Editing an antibody against a RidA family protein

Our target is a RidA family protein from Pseudomonadota: MYTAQIPIDENGDVVAGGIEAQTRQTLDNLKHTLECANVGMDSVLQVMIYVTDRDYLKTVNQVYAEYFEAPYPNRAALVIAGLAREEMLVELVVYAAVP

Our starting binder is an antibody Fv, with a heavy chain and a light chain: VH: EVQLVESGGGLVQPGGSLRLSCAASGFTFSSSYDHWVRQAPGKGLEWVAGIHTSNGYTYYADSVKGRFTISADTSKNTAYLQMNSLRAEDTAVYYCARETSRPPPGMAYWGQGTLVTVSS VL: DIQMTQSPSSLSASVGDRVTITCRASQDIAKPLAWYQQKPGKAPKLLISWASKLQSGVPSRFSGSGSGTDFTLTISSLQPEDFATYYCQQVYLSLRTFGQGTKVEIK

Folding the sequences together gives this model.
């Protein structure tokens, strides 16, 4: 399963509160998507982290650590010029094993 | 025009309860991070509570945990603060404040404040 | 909780002076720091977010700097309308915290 996760609410609006809130929402969206596929976060094999500012990475890393335990997925983090919406500060592209 | 309007303040005895409301209008986004911030007479700002309207996650200052409950009704674009077991030290002007999805984060929108007085 | 400590608690300055207010976080918060101005009887006004990003309509004499634990608000040439109390706020955690405030008085 290959999925892109963005920091949107159930109405498709980017959430307020800054990088911590957006990272948490993005990871909660991932968790929900995996649950709908009858798997958990331990099925995640690779996470690509995209942020719009290097100074966001500390916050992203701290929130991210709340959602994963060993053995950890493969991971890379990139700083990019922007995402599809101006309000988006983070996006995850995730590869997970599903039945 | 964007607006936040607090209501529900007043005089209450220690141990009593009040419910504050923060009515929002003129915002074009459905989700926000809504806050209550209080200021005791002659004192500084104290953050009290926050709610992310996208997922309902709530956060509280230690001074109010277990006594206050923040909530939101997104259909009415209104946040609430239920204040129970009130104490004299809860006497303050209570502001509601809102953060939108516009980066960077910060409380760009504030109401006028509503006075809560807890006194015998 | 992240504690925010401002220095000084108050200051007096003349019109035209350069004013500097500092804010220290009890832990590393990187850049998510906001500054507010509050005049008596009014709600606070957001001046700066992300340590250094000036809000629309805020005069360019206001500037912010810092990262990690140490942050500074500077008013390059104090004006009569800048008489107010200034607050820093960490916006790093959803659990927000304000500094205790710095009152700027005009001599």
């Amino acid at each position: 399963m290959y999925t892109a996760q963005i920091p949107i609410d159930e109405n498709g609006d980017v959430v307020a509160g800054g990088i911590e809130a957006q990272t948490r929402q993005t990871l909660d969206n991932l968790k929900h998507t995996l649950e709908c596929a009858n798997v958990g976060m331990d099925s995640v094999l690779q996470v690509m982290i995209y942020v719009t500012d290097r100074d966001y990475l500390k916050t992203v890393n701290q929130v991210y650590a709340e959602y994963f335990e060993a053995p950890y997925p493969n991971r890379a983090a990139l700083v990019i010029a922007g995402l599809a919406r101006e309000e988006m500060l983070v996006e995850l592209v995730v590869y997970a094993a599903v039945p | 025009e964007v607006q936040l309007v607090e209501s529900g303040g007043g005089l209450v005895q220690p141990g009593g309860s009040l419910r504050l409301s923060c009515a929002a209008s003129g915002f074009t986004f459905s989700s926000s991070y809504d806050h209550w911030v209080r200021q005791a007479p002659g004192k500084g700002l104290e953050w009290v509570a926050g709610i992310h309207t996208s997922n309902g996650y709530t956060y509280y200052a230690d001074s109010v945990k277990g006594r206050f409950t923040i909530s939101a009704d997104t259909s009415k674009n209104t946040a609430y603060l239920q204040m129970n077991s009130l104490r004299a030290e809860d006497t303050a002007v209570y502001y509601c404040a809102r953060e939108t999805s516009r980066p960077p984060p910060g409380m760009a929108y504030w109401g006028q404040g509503t006075l809560v007085t807890v006194s015998s | 909780d992240i504690q925010m400590t401002q220095s000084p608690s108050s200051l007096s300055a003349s019109v035209g002076d350069r004013v500097t207010i500092t804010c220290r976080a009890s832990q590393d918060i990187a850049k998510p720091l906001a500054w507010y101005q509050q005049k008596p009887g009014k709600a606070p006004k957001l001046l700066i977010s992300w340590a250094s990003k000036l809000q629309s309509g805020v005069p360019s004499r206001f500037s912010g700097s810092g990262s990690g634990t140490d942050f500074t608000l500077t008013i390059s040439s104090l004006q009569p309308e800048d008489f107010a109390t200034y607050y820093c706020q960490q916006v790093y955690l959803s659990l927000r915290t304000f500094g205790q405030g710095t009152k700027v008085e005009i001599k």

Let's look at the site, numbering sequentially along each chain. The heavy chain meets an acidic target loop running from D9 to G18, the helix that follows, and E87 and L89 on another loop. The light chain meets target G17 and E20 and a helical stretch from D55 to Q62. Nothing here has been measured: the structures and all effects on binding are a model's predictions. Each round is compared with the baseline, the best design so far.

We begin with light-chain L93Y, in CDR-L3, where the leucine only grazes target E20. The predicted verdict is neutral. The tyrosine gains a hydrogen bond to target Q62, apparently without net benefit, so the baseline stays.

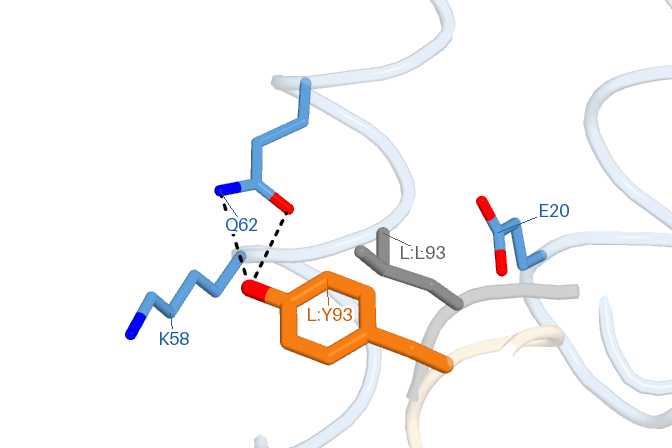
Light-chain L93Y with target E20, K58 and Q62, the old side chain in gray, the new one in orange and target residues in blue. Here and below, any dashes link polar atoms that lie close in one sampled model; a bond that most other predictions lack is treated as absent in the text.

Round two is light-chain R96Y. This CDR-L3 arginine hydrogen-bonds to the backbone of target G17. The model classes the mutant as affinity-enhancing, and it becomes the baseline. Tyrosine keeps the bond and also lies against G17, while light-chain A30 gains contact with target D53 and D55. Glycine leaves its backbone exposed, which plausibly suits a flat ring with a polar tip.

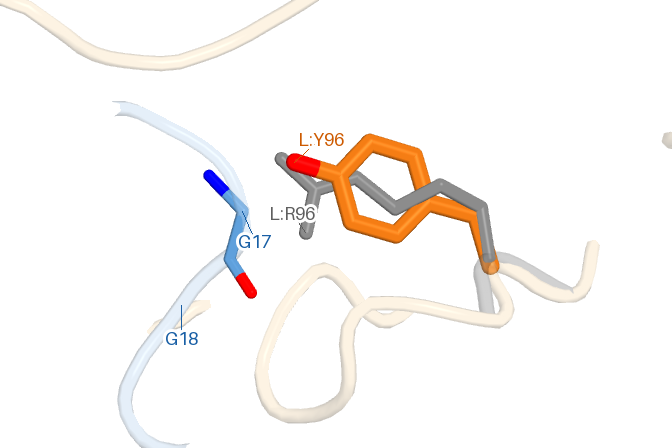
Light-chain R96Y with target G17 and G18, the old binder overlaid on the new pose.

Round three is light-chain Y92L, in the same loop. The tyrosine rests against target I19, D55, Y56 and T59, with hydrogen bonds to T59 and the backbones of I19 and D55. Predicted binding is reduced, and we keep the baseline. Leucine only brushes target E20, T59 and Q62, and the pose shifts. Shorter and lacking a hydroxyl, it probably cannot hold this patch as tyrosine does.

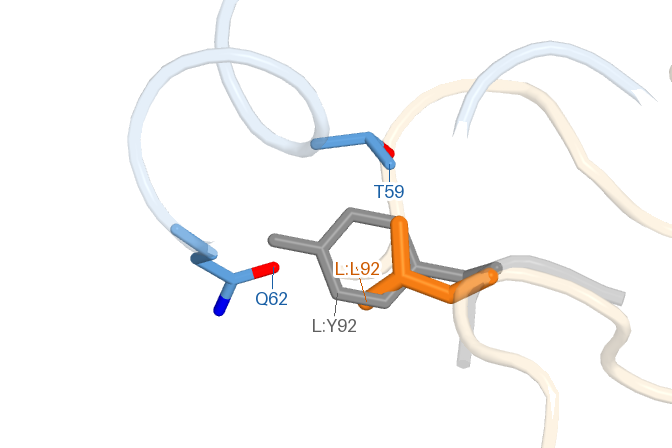
Light-chain Y92L with target T59 and Q62, the old binder overlaid on the new pose.

Round four is light-chain D28S, in CDR-L1. The aspartate began in a salt bridge with target K58, but in this baseline it sits against target D55. The computed verdict is a gain, and we carry it forward. Serine hydrogen-bonds to D55, likely replacing repulsion between like charges with a favorable contact.

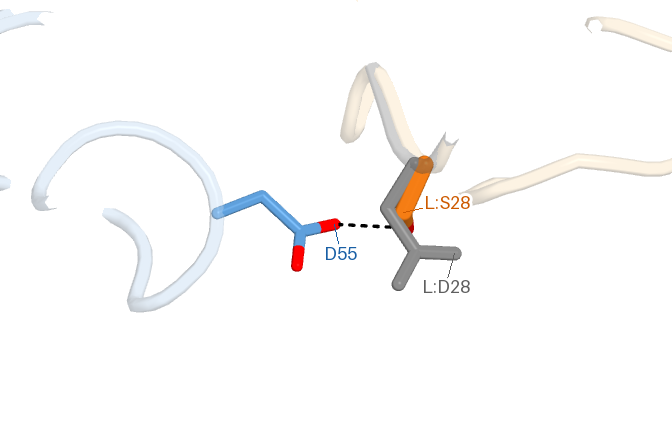
Light-chain D28S with target D55.

Round five is light-chain P32D, also in CDR-L1, where proline leans on target Y56. This mutant is predicted to enhance affinity and joins the baseline. Aspartate keeps the contact and adds a hydrogen bond to Y56, which proline's side chain cannot offer. That may explain the gain, though several heavy-chain contacts rearrange too.

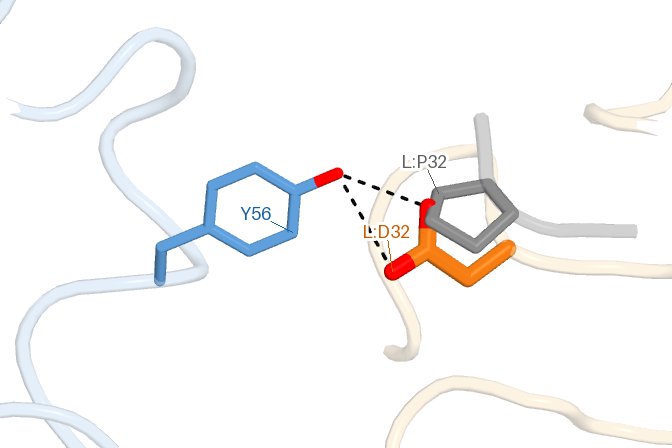
Light-chain P32D with target Y56.

Round six is heavy-chain S54R. This CDR-H2 serine hydrogen-bonds to target Q25. Modelled binding weakens, so serine stays. Arginine forms a salt bridge with target E10, but the Q25 bond goes, as do contacts from heavy-chain S30 and S31 to target N11 and D9. The long side chain seems to disturb more than its charge repays.

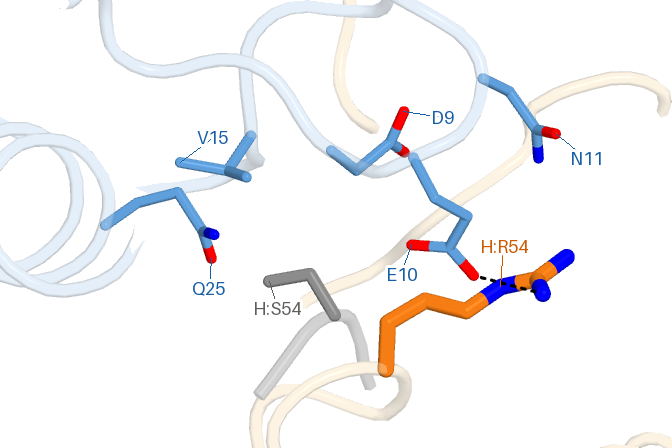
Heavy-chain S54R with target D9, E10, N11, V15 and Q25.

Round seven pairs heavy-chain Y57K with light-chain D32T. The CDR-H2 tyrosine lies against target R24, and the aspartate hydrogen-bonds to target Y56. The predicted verdict is a large loss, and neither edit is kept. Lysine puts a positive charge beside R24, threonine touches Y56 without the bond, and heavy-chain Y59 loses its bond to target E20. Any of these could hurt, and we cannot apportion the blame.

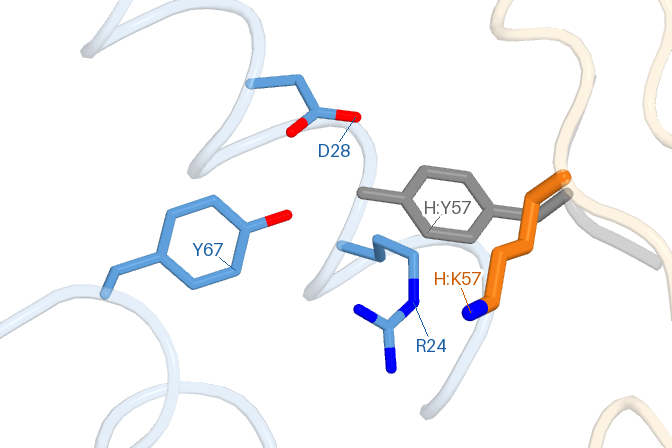
Heavy-chain Y57K with target R24, D28 and Y67.

Round eight combines heavy-chain P105T, in CDR-H3, with light-chain S94G, in CDR-L3. The proline touches target G17, and the serine's backbone hydrogen-bonds to target E20. The model classes the pair as affinity-reducing, so the baseline holds. Glycine preserves the backbone bond, but threonine finds no lasting contact, and light-chain Y92 loses its packing against target T59. Either edit could be responsible.

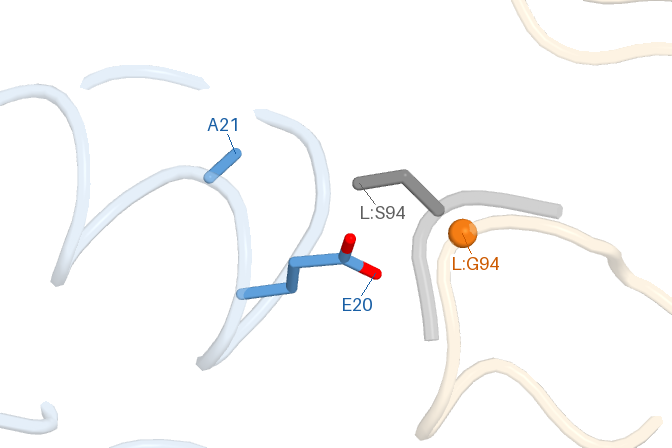
Light-chain S94G with target E20 and A21.

Round nine is light-chain S94A alone, at that same backbone contact with target E20. Binding is expected to fall, and we leave the edit behind. The backbone bond survives, but heavy-chain Y59 loses its bond to E20 and light-chain K53 its salt bridge to target E86. Perhaps the serine hydroxyl, absent from both alanine and glycine, helps organize the surroundings.

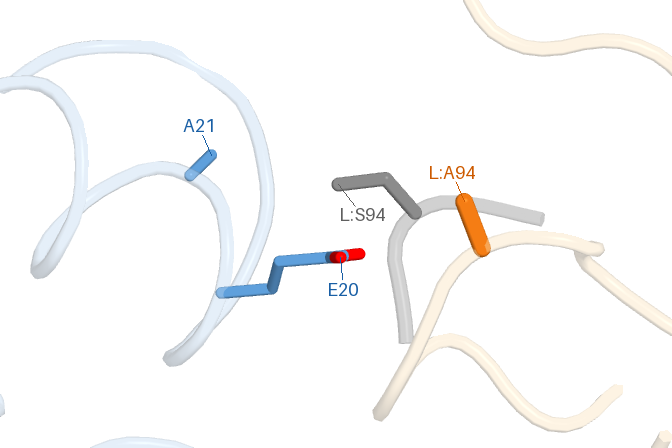
Light-chain S94A with target E20 and A21.

Round ten is light-chain V91S, at a CDR-L3 valine that scarcely reaches target G18. The computed verdict is neutral, and valine stays. Serine is just as remote, so the side chain probably matters little to the interface.

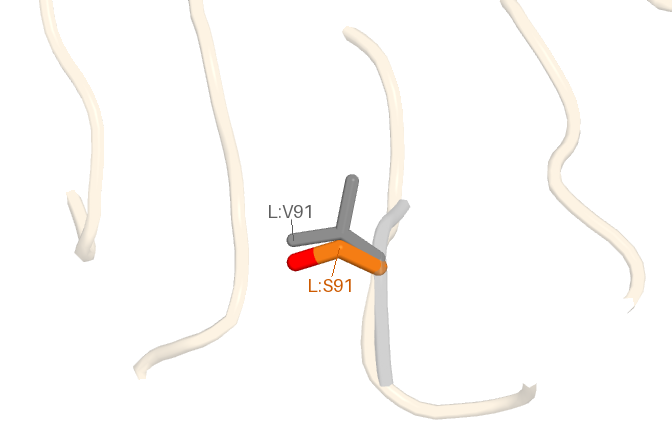
Light-chain V91S, with no target residue near enough to draw.

Round eleven is heavy-chain S101T. This CDR-H3 serine touches target V14 and hydrogen-bonds to its backbone. The mutant is predicted to be affinity-neutral and is not adopted. Threonine spreads across target D13, V14 and V15 but gives up the bond, perhaps an even trade.

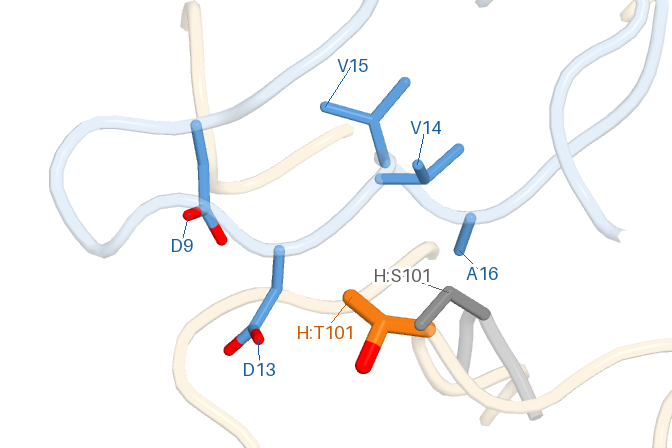
Heavy-chain S101T with target D9, D13, V14, V15 and A16.

Round twelve is heavy-chain Y33D, in CDR-H1, where the tyrosine now just skims target A16. Predicted binding drops, and the baseline stands. Aspartate makes fuller contact with A16, but heavy-chain Y59 lets go of target E20. An acid may be unwelcome against a nonpolar residue in an already acidic site, or the ring may have supported its neighbors.

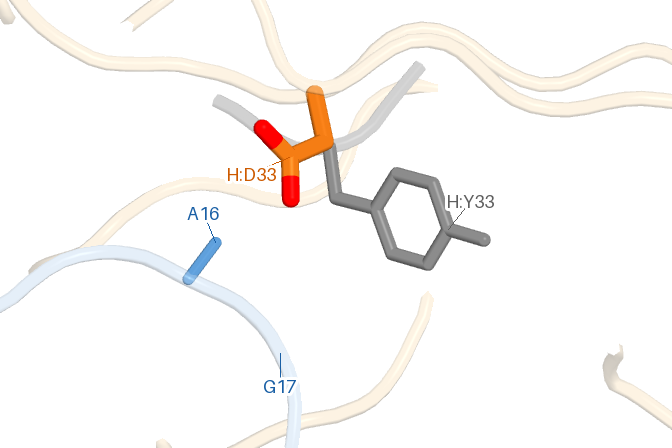
Heavy-chain Y33D with target A16 and G17.

Round thirteen is heavy-chain Y57F, returning to the ring against target R24. The modelled verdict is neutral, so we keep tyrosine. Phenylalanine makes the same contact, suggesting the hydroxyl is dispensable and either aromatic face suits the arginine.

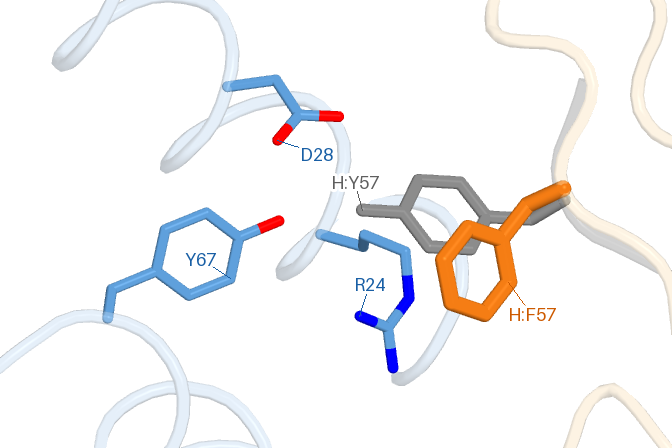
Heavy-chain Y57F with target R24, D28 and Y67.

Round fourteen is light-chain Y92Q, at the tyrosine spanning target I19, D55, Y56 and T59. The model classes it as affinity-reducing, and it is set aside. Glutamine still touches I19 and Y56 and hydrogen-bonds to T59, but loses D55, while heavy-chain S30 loses its bonds to the acidic loop. Taken with the leucine result, this suggests the patch needs tyrosine's ring and hydroxyl together.

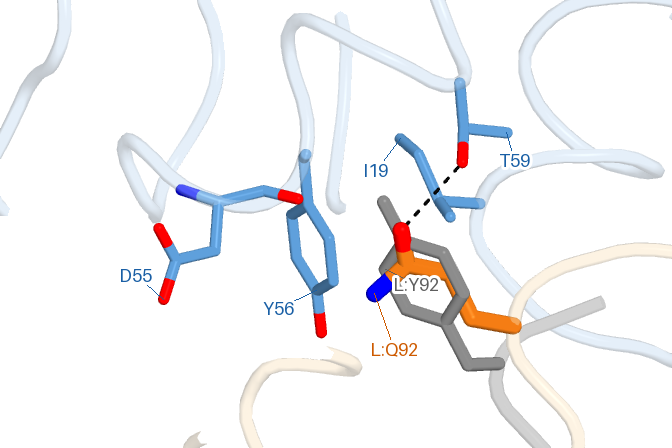
Light-chain Y92Q with target I19, D55, Y56 and T59.

Round fifteen brings heavy-chain S30H and P105L. The CDR-H1 serine hydrogen-bonds to target D9, N11 and D13, and the proline touches target G17. Predicted binding improves, and both edits enter the baseline. Histidine rests on N11 without those bonds, and leucine lightly brushes target G17, G18, Y56 and L89. Elsewhere, heavy-chain F29 meets target D13, heavy-chain P104 meets target E87, and light-chain W50 meets target L89. This added packing may outweigh the lost bonds, but neither edit can be credited alone.

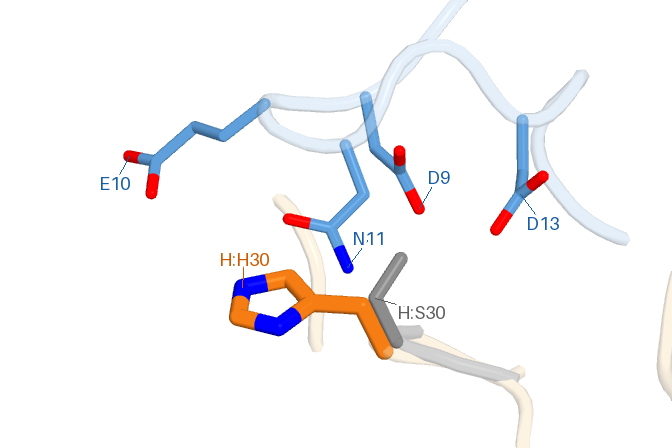
Heavy-chain S30H with target D9, E10, N11 and D13.

Round sixteen is heavy-chain P104I, at the CDR-H3 proline against target E87. The predicted verdict is neutral, and proline stays. Isoleucine makes the same contact, so either nonpolar shape seems to serve.

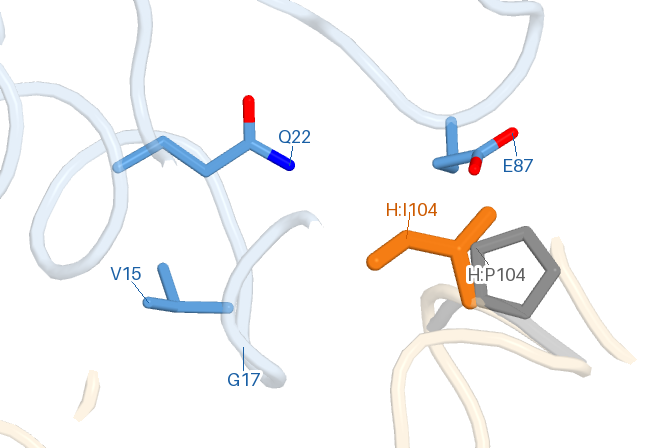
Heavy-chain P104I with target V15, G17, Q22 and E87.

The best design overall carries light-chain D28S, P32D and R96Y with heavy-chain S30H and P105L. It is predicted to bind far better than the start, and the model is confident in its interface.

Here is its sequence: VH: EVQLVESGGGLVQPGGSLRLSCAASGFTFHSSYDHWVRQAPGKGLEWVAGIHTSNGYTYYADSVKGRFTISADTSKNTAYLQMNSLRAEDTAVYYCARETSRPPLGMAYWGQGTLVTVSS VL: DIQMTQSPSSLSASVGDRVTITCRASQSIAKDLAWYQQKPGKAPKLLISWASKLQSGVPSRFSGSGSGTDFTLTISSLQPEDFATYYCQQVYLSLYTFGQGTKVEIK

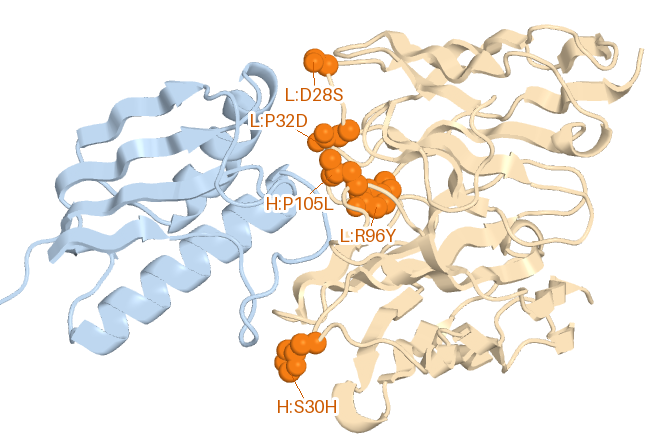
The whole final complex, with the target in pale blue, the binder in pale orange and side chains that differ from the start as orange spheres.

So what does this target want? On the light chain, the predictions favor tyrosine at 92 across target I19, D55, Y56 and T59, a small neutral hydrogen-bond donor at 28 beside D55, and an acceptor such as aspartate at 32 for Y56. They favor serine at 94, by target E20, and tyrosine over arginine at 96, although its G17 contact does not persist in the final model. Light-chain W50 and K53 cover the target loop around E86.

On the heavy chain, they favor serine at 54 for target Q25, an aromatic ring at 57 against R24, and H30 and L105 as a pair. Heavy-chain F29, S31 and S101 help hold the acidic loop, and Y59 holds target E20, a bond whose loss repeatedly accompanies weaker predicted binding. The predictions argue against like charges side by side, an acid at heavy-chain 33, arginine at heavy-chain 54, and trading light-chain Y92 for a smaller side chain.